The target is a hemerythrin domain-containing protein from Thermomonas: MPETIYDALRESHEIQRSLCRKLLRAKPGTQDRISLFKQLHTELAAHAAAEERFLYAPVLMHDAGLDSSRHALHEHHEMDELVEDLHKADAEGGQWLAVARKLSEKVHHHLREEEKKFFQVTGKILDDKQKVLAAKKYRKDYARMLAKLRA

The starting binder is a 124-residue nanobody: DVQLVESGGGLVHPGGSLRLSCAASGRTSSILVMGWFRQAPGKDREFVAAISVDLGFTYYADSVQGRFTISRDNDKNSVYLQMNSLKPEDTAVYYCAAVVDDPDRDGGYLDMYWGRGTQVTVSS

Predicted structure:
């Protein structure tokens, strides 16, 4: 079977989990915290933008997808707030790690809910051809967003 | 912002047909999905049909599958709902809706916009 939207999204989910682990292990006072945070933020933003456009939006209007999509969008907003909090925090201060842990926890919670619940809900709304086309459109938009955010 | 104006509602006998139109104006290039909901008196608003602008796919509620067809015109500013084989239970106010990518909110937040609705009455 060709790649589906769920295969493409899971690839990004593994990147996010890995970046969260590396971020929490980065030593205070090193450029690793700044660099890893930039990498995580970039991945989160590009993933969320393309995911919202090519998974959430198509299913948002459907009765079966409406509540789940609104919940997922709210979680994206909460993660954005935590990213902003971490950006403002002193990278060498004790508060930075506390905020980074909260962000990591929220990311892991969001990804688990998507993989266990939301993908099942949307899988009943989209047919196989739609899942494959959504993957292609997601990847193109994800790559576009990465280039924009890294410029 | 996006403004949505519905038209084409009316009274029709069971088995008849109607075509609803929804014209979008404003930031129409940011529209990702357009669609229709309906609300009968005393009931919750329910999904009817949607069309994804970029994916080109259509989605229908089970209750209208095979009877209703959603389409979009070539300039992407209007959507239509062709309603065939109408039944009394299709009687409702029909609302046009759009899902819009708000470029002023970095991070890709989606907004839904609604029209004012157009009445469809199916009665013998």
């Amino acid at each position: 079977m060709p790649e589906t939207i769920y295969d493409a999204l899971r690839e990004s989910h593994e990147i996010q989990r890995s970046l969260c682990r590396k971020l929490l292990r980065a030593k205070p006072g090193t450029q690793d915290r700044i660099s890893l945070f930039k990498q995580l933020h970039t991945e989160l933003a590009a993933h969320a933008a393309a995911e919202e456009r090519f998974l959430y939006a198509p299913v948002l209007m459907h009765d079966a997808g409406l509540d789940s999509s609104r919940h997922a969008l709210h979680e994206h907003h909460e993660m954005d707030e935590l990213v902003e909090d971490l950006h403002k925090a002193d990278a060498e201060g004790g508060q930075w790690l506390a905020v980074a842990r909260k962000l990591s926890e929220k990311v892991h919670h969001h990804l688990r809910e998507e993989e266990k619940k939301f993908f099942q809900v949307t899988g009943k709304i989209l047919d196989d051809k739609q899942k494959v086309l959504a993957a292609k459109k997601y990847r193109k938009d994800y790559a576009r967003m990465l280039a924009k955010l890294r410029a | 912002d996006v403004q949505l104006v519905e038209s084409g509602g009316g009274l029709v006998h069971p088995g008849g047909s109607l075509r609803l139109s929804c014209a979008a104006s404003g930031r129409t290039s940011s529209i990702l999905v357009m669609g229709w909901f309906r609300q009968a008196p005393g009931k919750d608003r329910e999904f009817v049909a949607a069309i994804s602008v970029d994916l080109g796919f259509t989605y229908y509620a089970d209750s209208v599958q095979g009877r209703f067809t959603i389409s979009r015109d070539n300039d992407k500013n209007s959507v239509y709902l062709q309603m065939n084989s109408l039944k009394p239970e299709d009687t409702a106010v029909y609302y046009c809706a759009a899902v819009v990518d708000d470029p002023d909110r970095d991070g890709g937040y989606l907004d839904m916009y609604w029209g004012r609705g157009t009445q469809v009455t199916v009665s013998s």

The site is mostly helical. At its center, target Ala57, Leu60 and Met61 form a hydrophobic patch, covered by binder Val33, Val99, Leu110 and Met112 and by framework residues Phe37 and Phe47. On one side, CDR2 lies against target Phe54, Leu126, Gln130 and Leu133. On the other, CDR3 meets the polar target residues Glu52, Arg53, His77 and Asp80.

Numbering runs sequentially along each chain and follows no antibody scheme. All structures and outcomes here are computational predictions, untested by experiment. Each trial modifies the parent sequence, meaning the best design so far, and is compared with it.

Trial 1 makes p.Tyr109Gly in CDR3, and the modelled interface improves. The tyrosine hydrogen-bonds to target His77 and Asp80, whereas glycine makes a backbone hydrogen bond to target Glu52. Binder Tyr59 also gains contact with target His62. Glycine's flexibility may let the main chain approach the helix more closely. The mutation is carried forward.

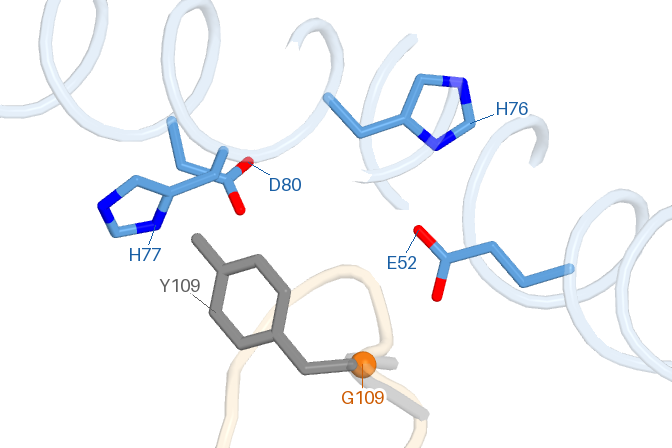
The p.Tyr109Gly site, with the old residue in gray, the new in orange, and target Glu52, His76, His77 and Asp80 in blue. Throughout, dashed lines are the polar contacts of just the one model drawn; the text goes by what most predictions agree on, which may be fewer bonds.

Trial 2, p.Gly35Asn in CDR1, underperforms in silico. Glycine only grazes target Met61, while asparagine packs against it, and binder Leu110 loses target Glu52. A polar amide is probably costly to bury beside methionine. The mutation is dropped.

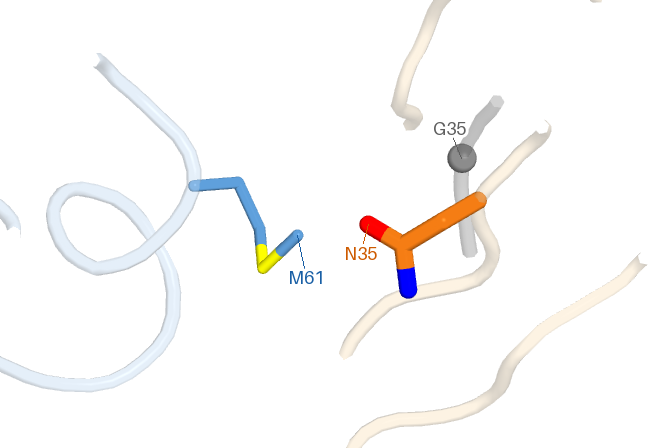
The p.Gly35Asn mutation beside target Met61.

Trial 3 combines p.Leu32Gln, p.Val99Ala, p.Asp101Tyr and p.Gly107Leu, and is computed to be about neutral. Gln32 adds a hydrogen bond to target Arg53, and Leu107 reaches a surface including target Leu44, Ala48 and Met79. However, Ala99 largely withdraws from the hydrophobic patch, and Tyr101 trades a salt bridge with target Arg53 for packing. Gains and losses may cancel, and the parent sequence stands.

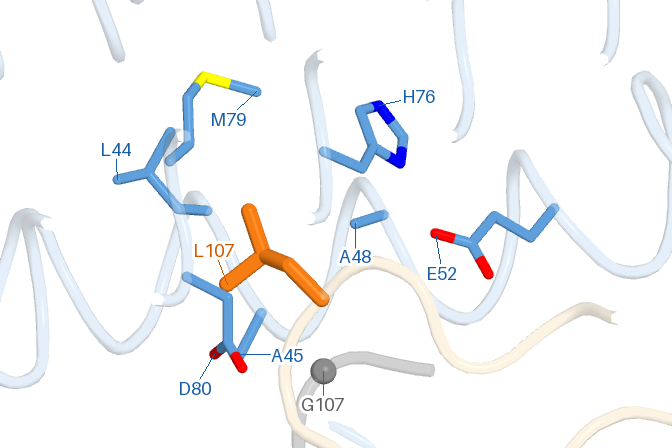
The p.Gly107Leu mutation with target Leu44, Ala48, His76, Met79 and Asp80.

In trial 4, p.Met34Glu and p.Leu110Ser make the modelled interface deteriorate sharply. The binder can no longer be placed reliably, so only the old contacts offer clues. Leu110 rests on target Glu52, Ala57 and Leu73, a surface serine is probably too small to cover. Met34 hardly meets the target, and a charge there might disturb the nanobody's core. Neither mutation is kept.

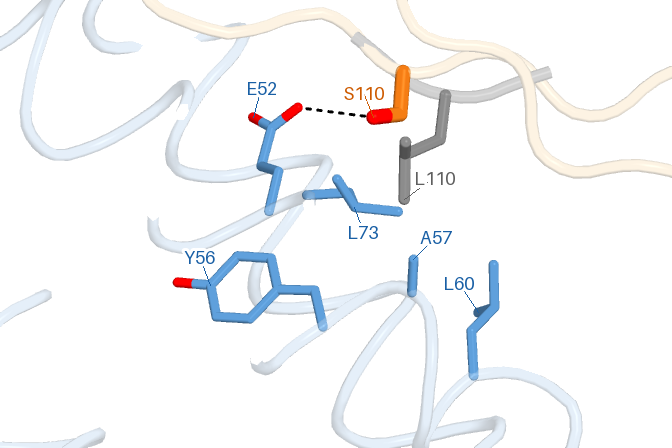
The p.Leu110Ser mutation with target Glu52, Tyr56, Ala57, Leu60 and Leu73.

Trial 5 pairs p.Thr58Ser with p.Gly107Tyr and outperforms the parent sequence in silico. Where glycine skims the surface, Tyr107 lies against target Ala45 and Asp80. Ser58 only brushes target Gln130. Binder Leu55 and Leu110 also gain target Ala134 and Tyr56, respectively. The ring plausibly fills vacant space, though its effect cannot be separated from the serine's. Both are carried forward.

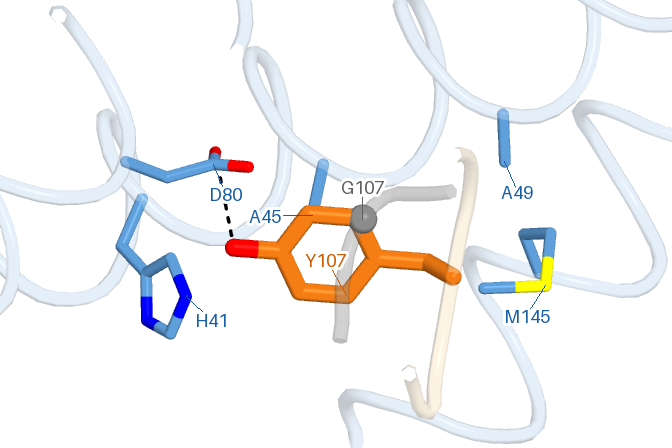
The p.Gly107Tyr mutation with target His41, Ala45, Ala49, Asp80 and Met145.

Trial 6 introduces p.Gly35Ser, p.Asp54Pro, p.Ala98Ser and p.Gly109Asp, a set computed to be strongly unfavorable. Pro54, lacking both charge and an amide hydrogen, loses a salt bridge to target Arg53 and a backbone hydrogen bond to target Lys137. Asp109 loses the backbone bond to target Glu52 and brings a like charge near it. Binder Phe47 also gives up its bond to target Asp63. Any of these losses could contribute, and the set is discarded.

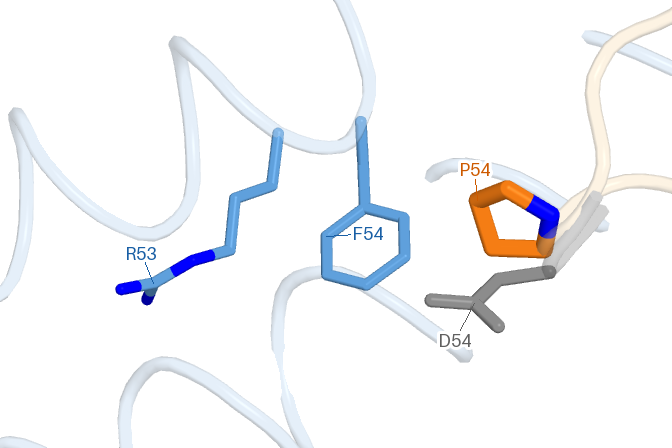
The p.Asp54Pro mutation with target Arg53 and Phe54.

Trial 7, with p.Leu55Ile, p.Tyr59His, p.Arg105Lys and p.Tyr107Asn, greatly underperforms in silico. Leu55 spans target Phe54, Leu133, Ala134 and Lys137, while isoleucine, branching nearer the backbone, keeps only Ala134 and adds Pro58. His59 lacks tyrosine's hydrogen bond to the target Pro58 backbone, Asn107 loses target Ala45, and Lys105 makes no lasting contact. The cost may be spread over several positions, and none of the mutations is kept.

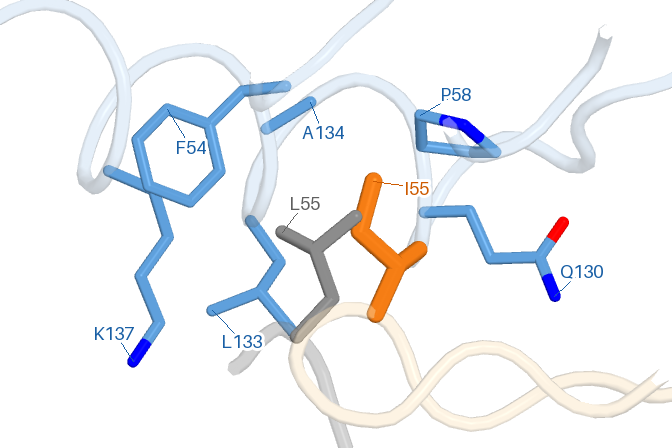
The p.Leu55Ile mutation with target Phe54, Pro58, Leu133, Ala134 and Lys137.

Trial 8 makes p.Leu55Phe and p.Phe57Leu in CDR2, and the modelled interface deteriorates. Phe55 retains leucine's partners and adds target Pro58. Leu57 keeps target Gln130 but no longer reaches Leu126. Either crowding at 55 or reduced hydrophobic cover at 57 could be responsible. The parent sequence is unchanged.

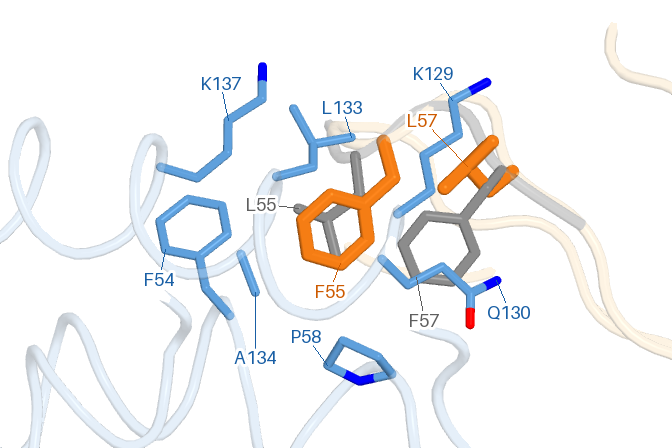
The p.Leu55Phe and p.Phe57Leu mutations with target Phe54, Pro58, Gln130 and Leu133.

Trial 9 brings together p.Phe57Ser, p.Asp101Glu, p.Gly108Met and p.Met112Val, and is computed to be highly unfavorable. Glu101 preserves the salt bridge to target Arg53, and Met108 settles against target Glu52. Yet Ser57 loses target Leu126, and Val112 gives up methionine's packing against target Leu60 and Met61. Shortening two hydrophobic side chains probably outweighs the gains, and all four mutations are dropped.

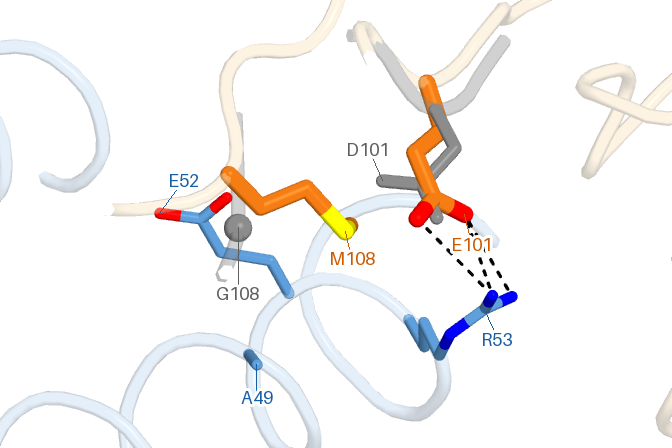
The p.Gly108Met and p.Asp101Glu mutations with target Ala49, Glu52 and Arg53.

In trial 10, p.Val33Pro, p.Phe57Gln, p.Arg105Lys and p.Tyr107Phe together underperform by a wide margin in silico. Phe107 adds target Ala48 and Ala49, and Gln57 hydrogen-bonds to target Gln130, while Lys105 has no stable partner. But Pro33 loses target Pro58, Gln57 loses target Leu126, and binder Leu55 leaves target Phe54 and Lys137. New peripheral contacts apparently cannot replace this packing. The parent sequence stays.

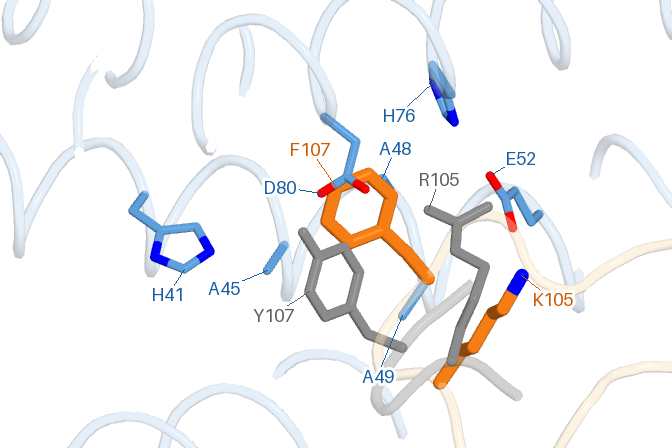
The p.Tyr107Phe and p.Arg105Lys mutations with target Ala45, Ala48, Ala49, Glu52 and Asp80.

Trial 11 makes p.Leu55Phe alone, which is computed to be unfavorable and is not kept. As in trial 8, the ring adds target Pro58 to leucine's partners. This mutation therefore carries a cost even with binder Phe57 intact. The contacts do not show why, although a bulky ring may fit less comfortably.

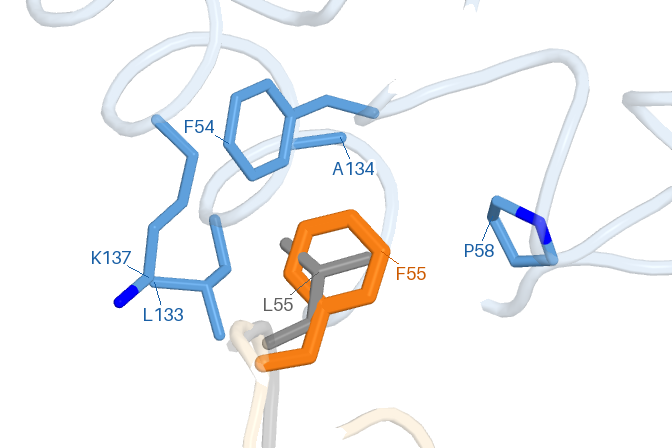
The p.Leu55Phe mutation with target Phe54, Pro58, Leu133, Ala134 and Lys137.

With p.Val33Ile in trial 12, the modelled interface deteriorates. Both side chains touch target Ala57, Pro58 and Met61, but binder Met112 now loses target Leu60. One extra carbon in a snug center may displace neighboring packing. Valine is retained.

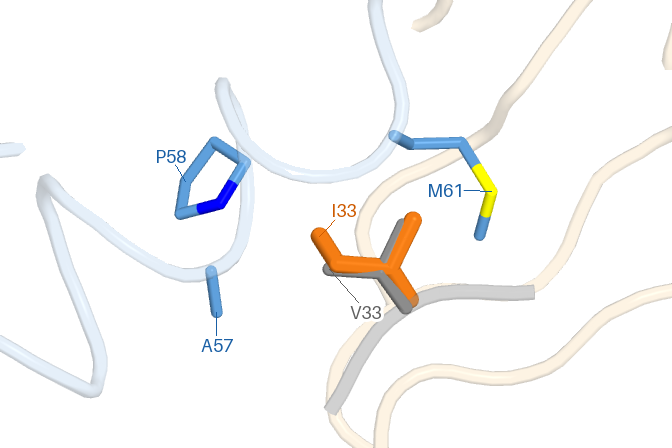
The p.Val33Ile mutation with target Ala57, Pro58 and Met61.

Trial 13 combines p.Met34Leu, p.Asp101Lys, p.Pro103Ala and p.Asp106Lys, and outperforms the parent sequence in silico. Leu34, like methionine, only grazes target Met61. The three new CDR3 residues make no lasting target contact, so the salt bridge from position 101 to target Arg53 disappears. Binder Phe57 gains target Leu133, while binder Tyr59 and Tyr107 lose target His62 and Ala45, respectively. These contacts do not explain the gain, which might reflect internal packing, loop shape or overall charge. All four are carried forward.

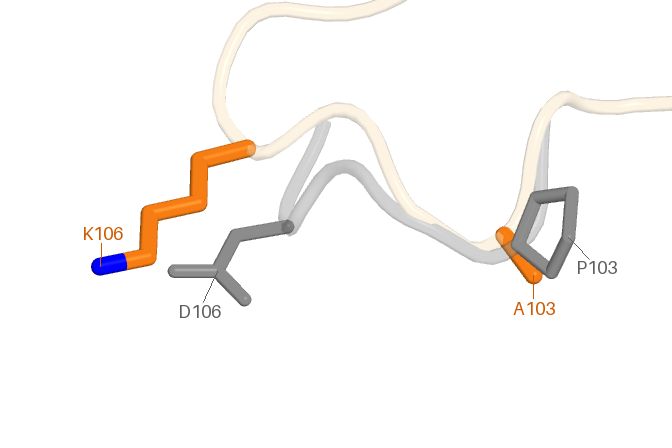
The p.Asp106Lys and p.Pro103Ala mutations, with the old binder overlaid on the new pose and no target residue near enough to draw.

Trial 14, comprising p.Val33Pro, p.Leu55Ile, p.Lys101Thr and p.Leu110Phe, is computed to be very unfavorable. Phe110 adds target Glu52, and Thr101 brushes target Arg53. Pro33 again loses target Pro58, Ile55 exchanges target Ala134 for Pro58, and binder Phe47 loses its backbone bond to target Asp63. Reshaping several close-fitting side chains may shift how the binder sits. The set is discarded.

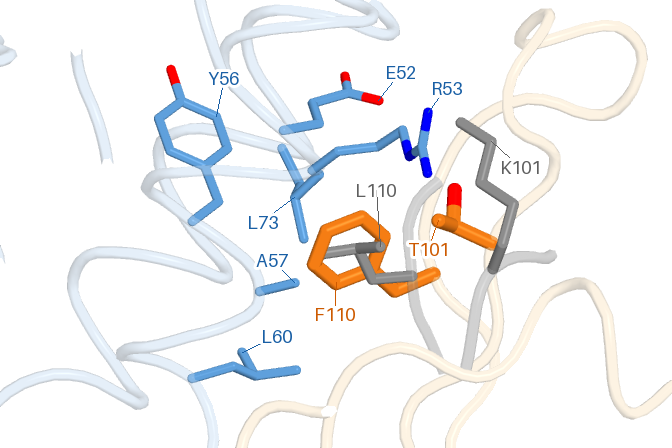
The p.Leu110Phe and p.Lys101Thr mutations with target Glu52, Arg53, Tyr56, Ala57, Leu60 and Leu73.

Trial 15 makes p.Tyr59Arg and p.Gly109Asn, and the modelled interface deteriorates steeply. Arg59 hydrogen-bonds to the target backbone at Pro58 and Met61 but lacks the ring's packing against Pro58. Asn109 loses the backbone bond to target Glu52, as aspartate does, suggesting that even an uncharged side chain interferes here. The two effects cannot be separated, and neither mutation is kept.

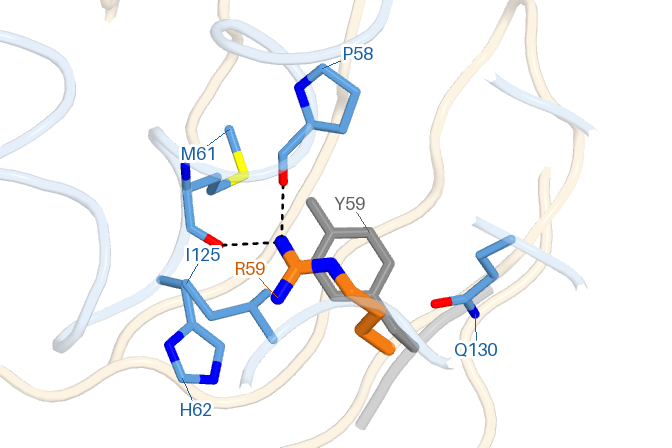
The p.Tyr59Arg mutation with target Pro58, Met61, His62, Ile125 and Gln130.

The best design comes from trial 13 and carries p.Met34Leu, p.Thr58Ser, p.Asp101Lys, p.Pro103Ala, p.Asp106Lys, p.Gly107Tyr and p.Tyr109Gly. It far outperforms the starting nanobody in silico, and its interface is predicted with confidence.

Its sequence is: DVQLVESGGGLVHPGGSLRLSCAASGRTSSILVLGWFRQAPGKDREFVAAISVDLGFSYYADSVQGRFTISRDNDKNSVYLQMNSLKPEDTAVYYCAAVVKDADRKYGGLDMYWGRGTQVTVSS

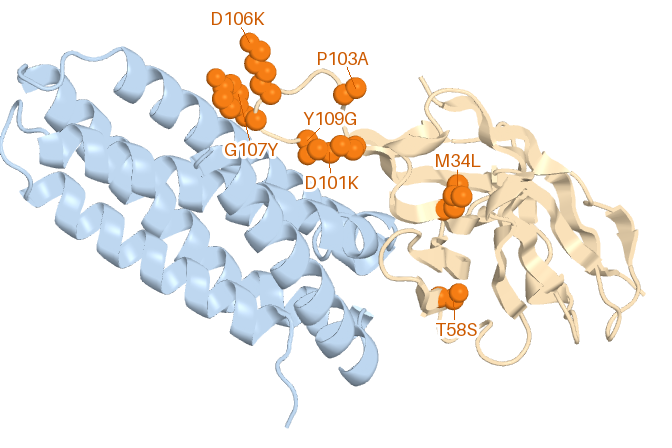
The whole final complex, with the target pale blue, the binder pale orange, and side chains that differ from the start as orange spheres.

Against this target, the predictions favor a closely fitted hydrophobic cover over Ala57, Pro58, Leu60 and Met61, supplied by binder Val33, Phe37, Phe47, Val99, Leu110 and Met112. In CDR2, they favor an acidic residue at 54 facing target Arg53, leucine at 55, and aromatic rings at 57 and 59 against target Leu126 and Pro58. In CDR3, they favor glycine at 109, whose backbone bonds to target Glu52. Position 107 accepts a large side chain, and the salt bridge from 101 appears dispensable.

Single mutations argue against extra bulk at binder positions 33 and 55 and against asparagine at 35. Less directly, the combinations argue against proline at 33 or 54 and smaller side chains at 57, 110 or 112. Across the trials, the predictions favor preserving the central fit over simply adding contacts.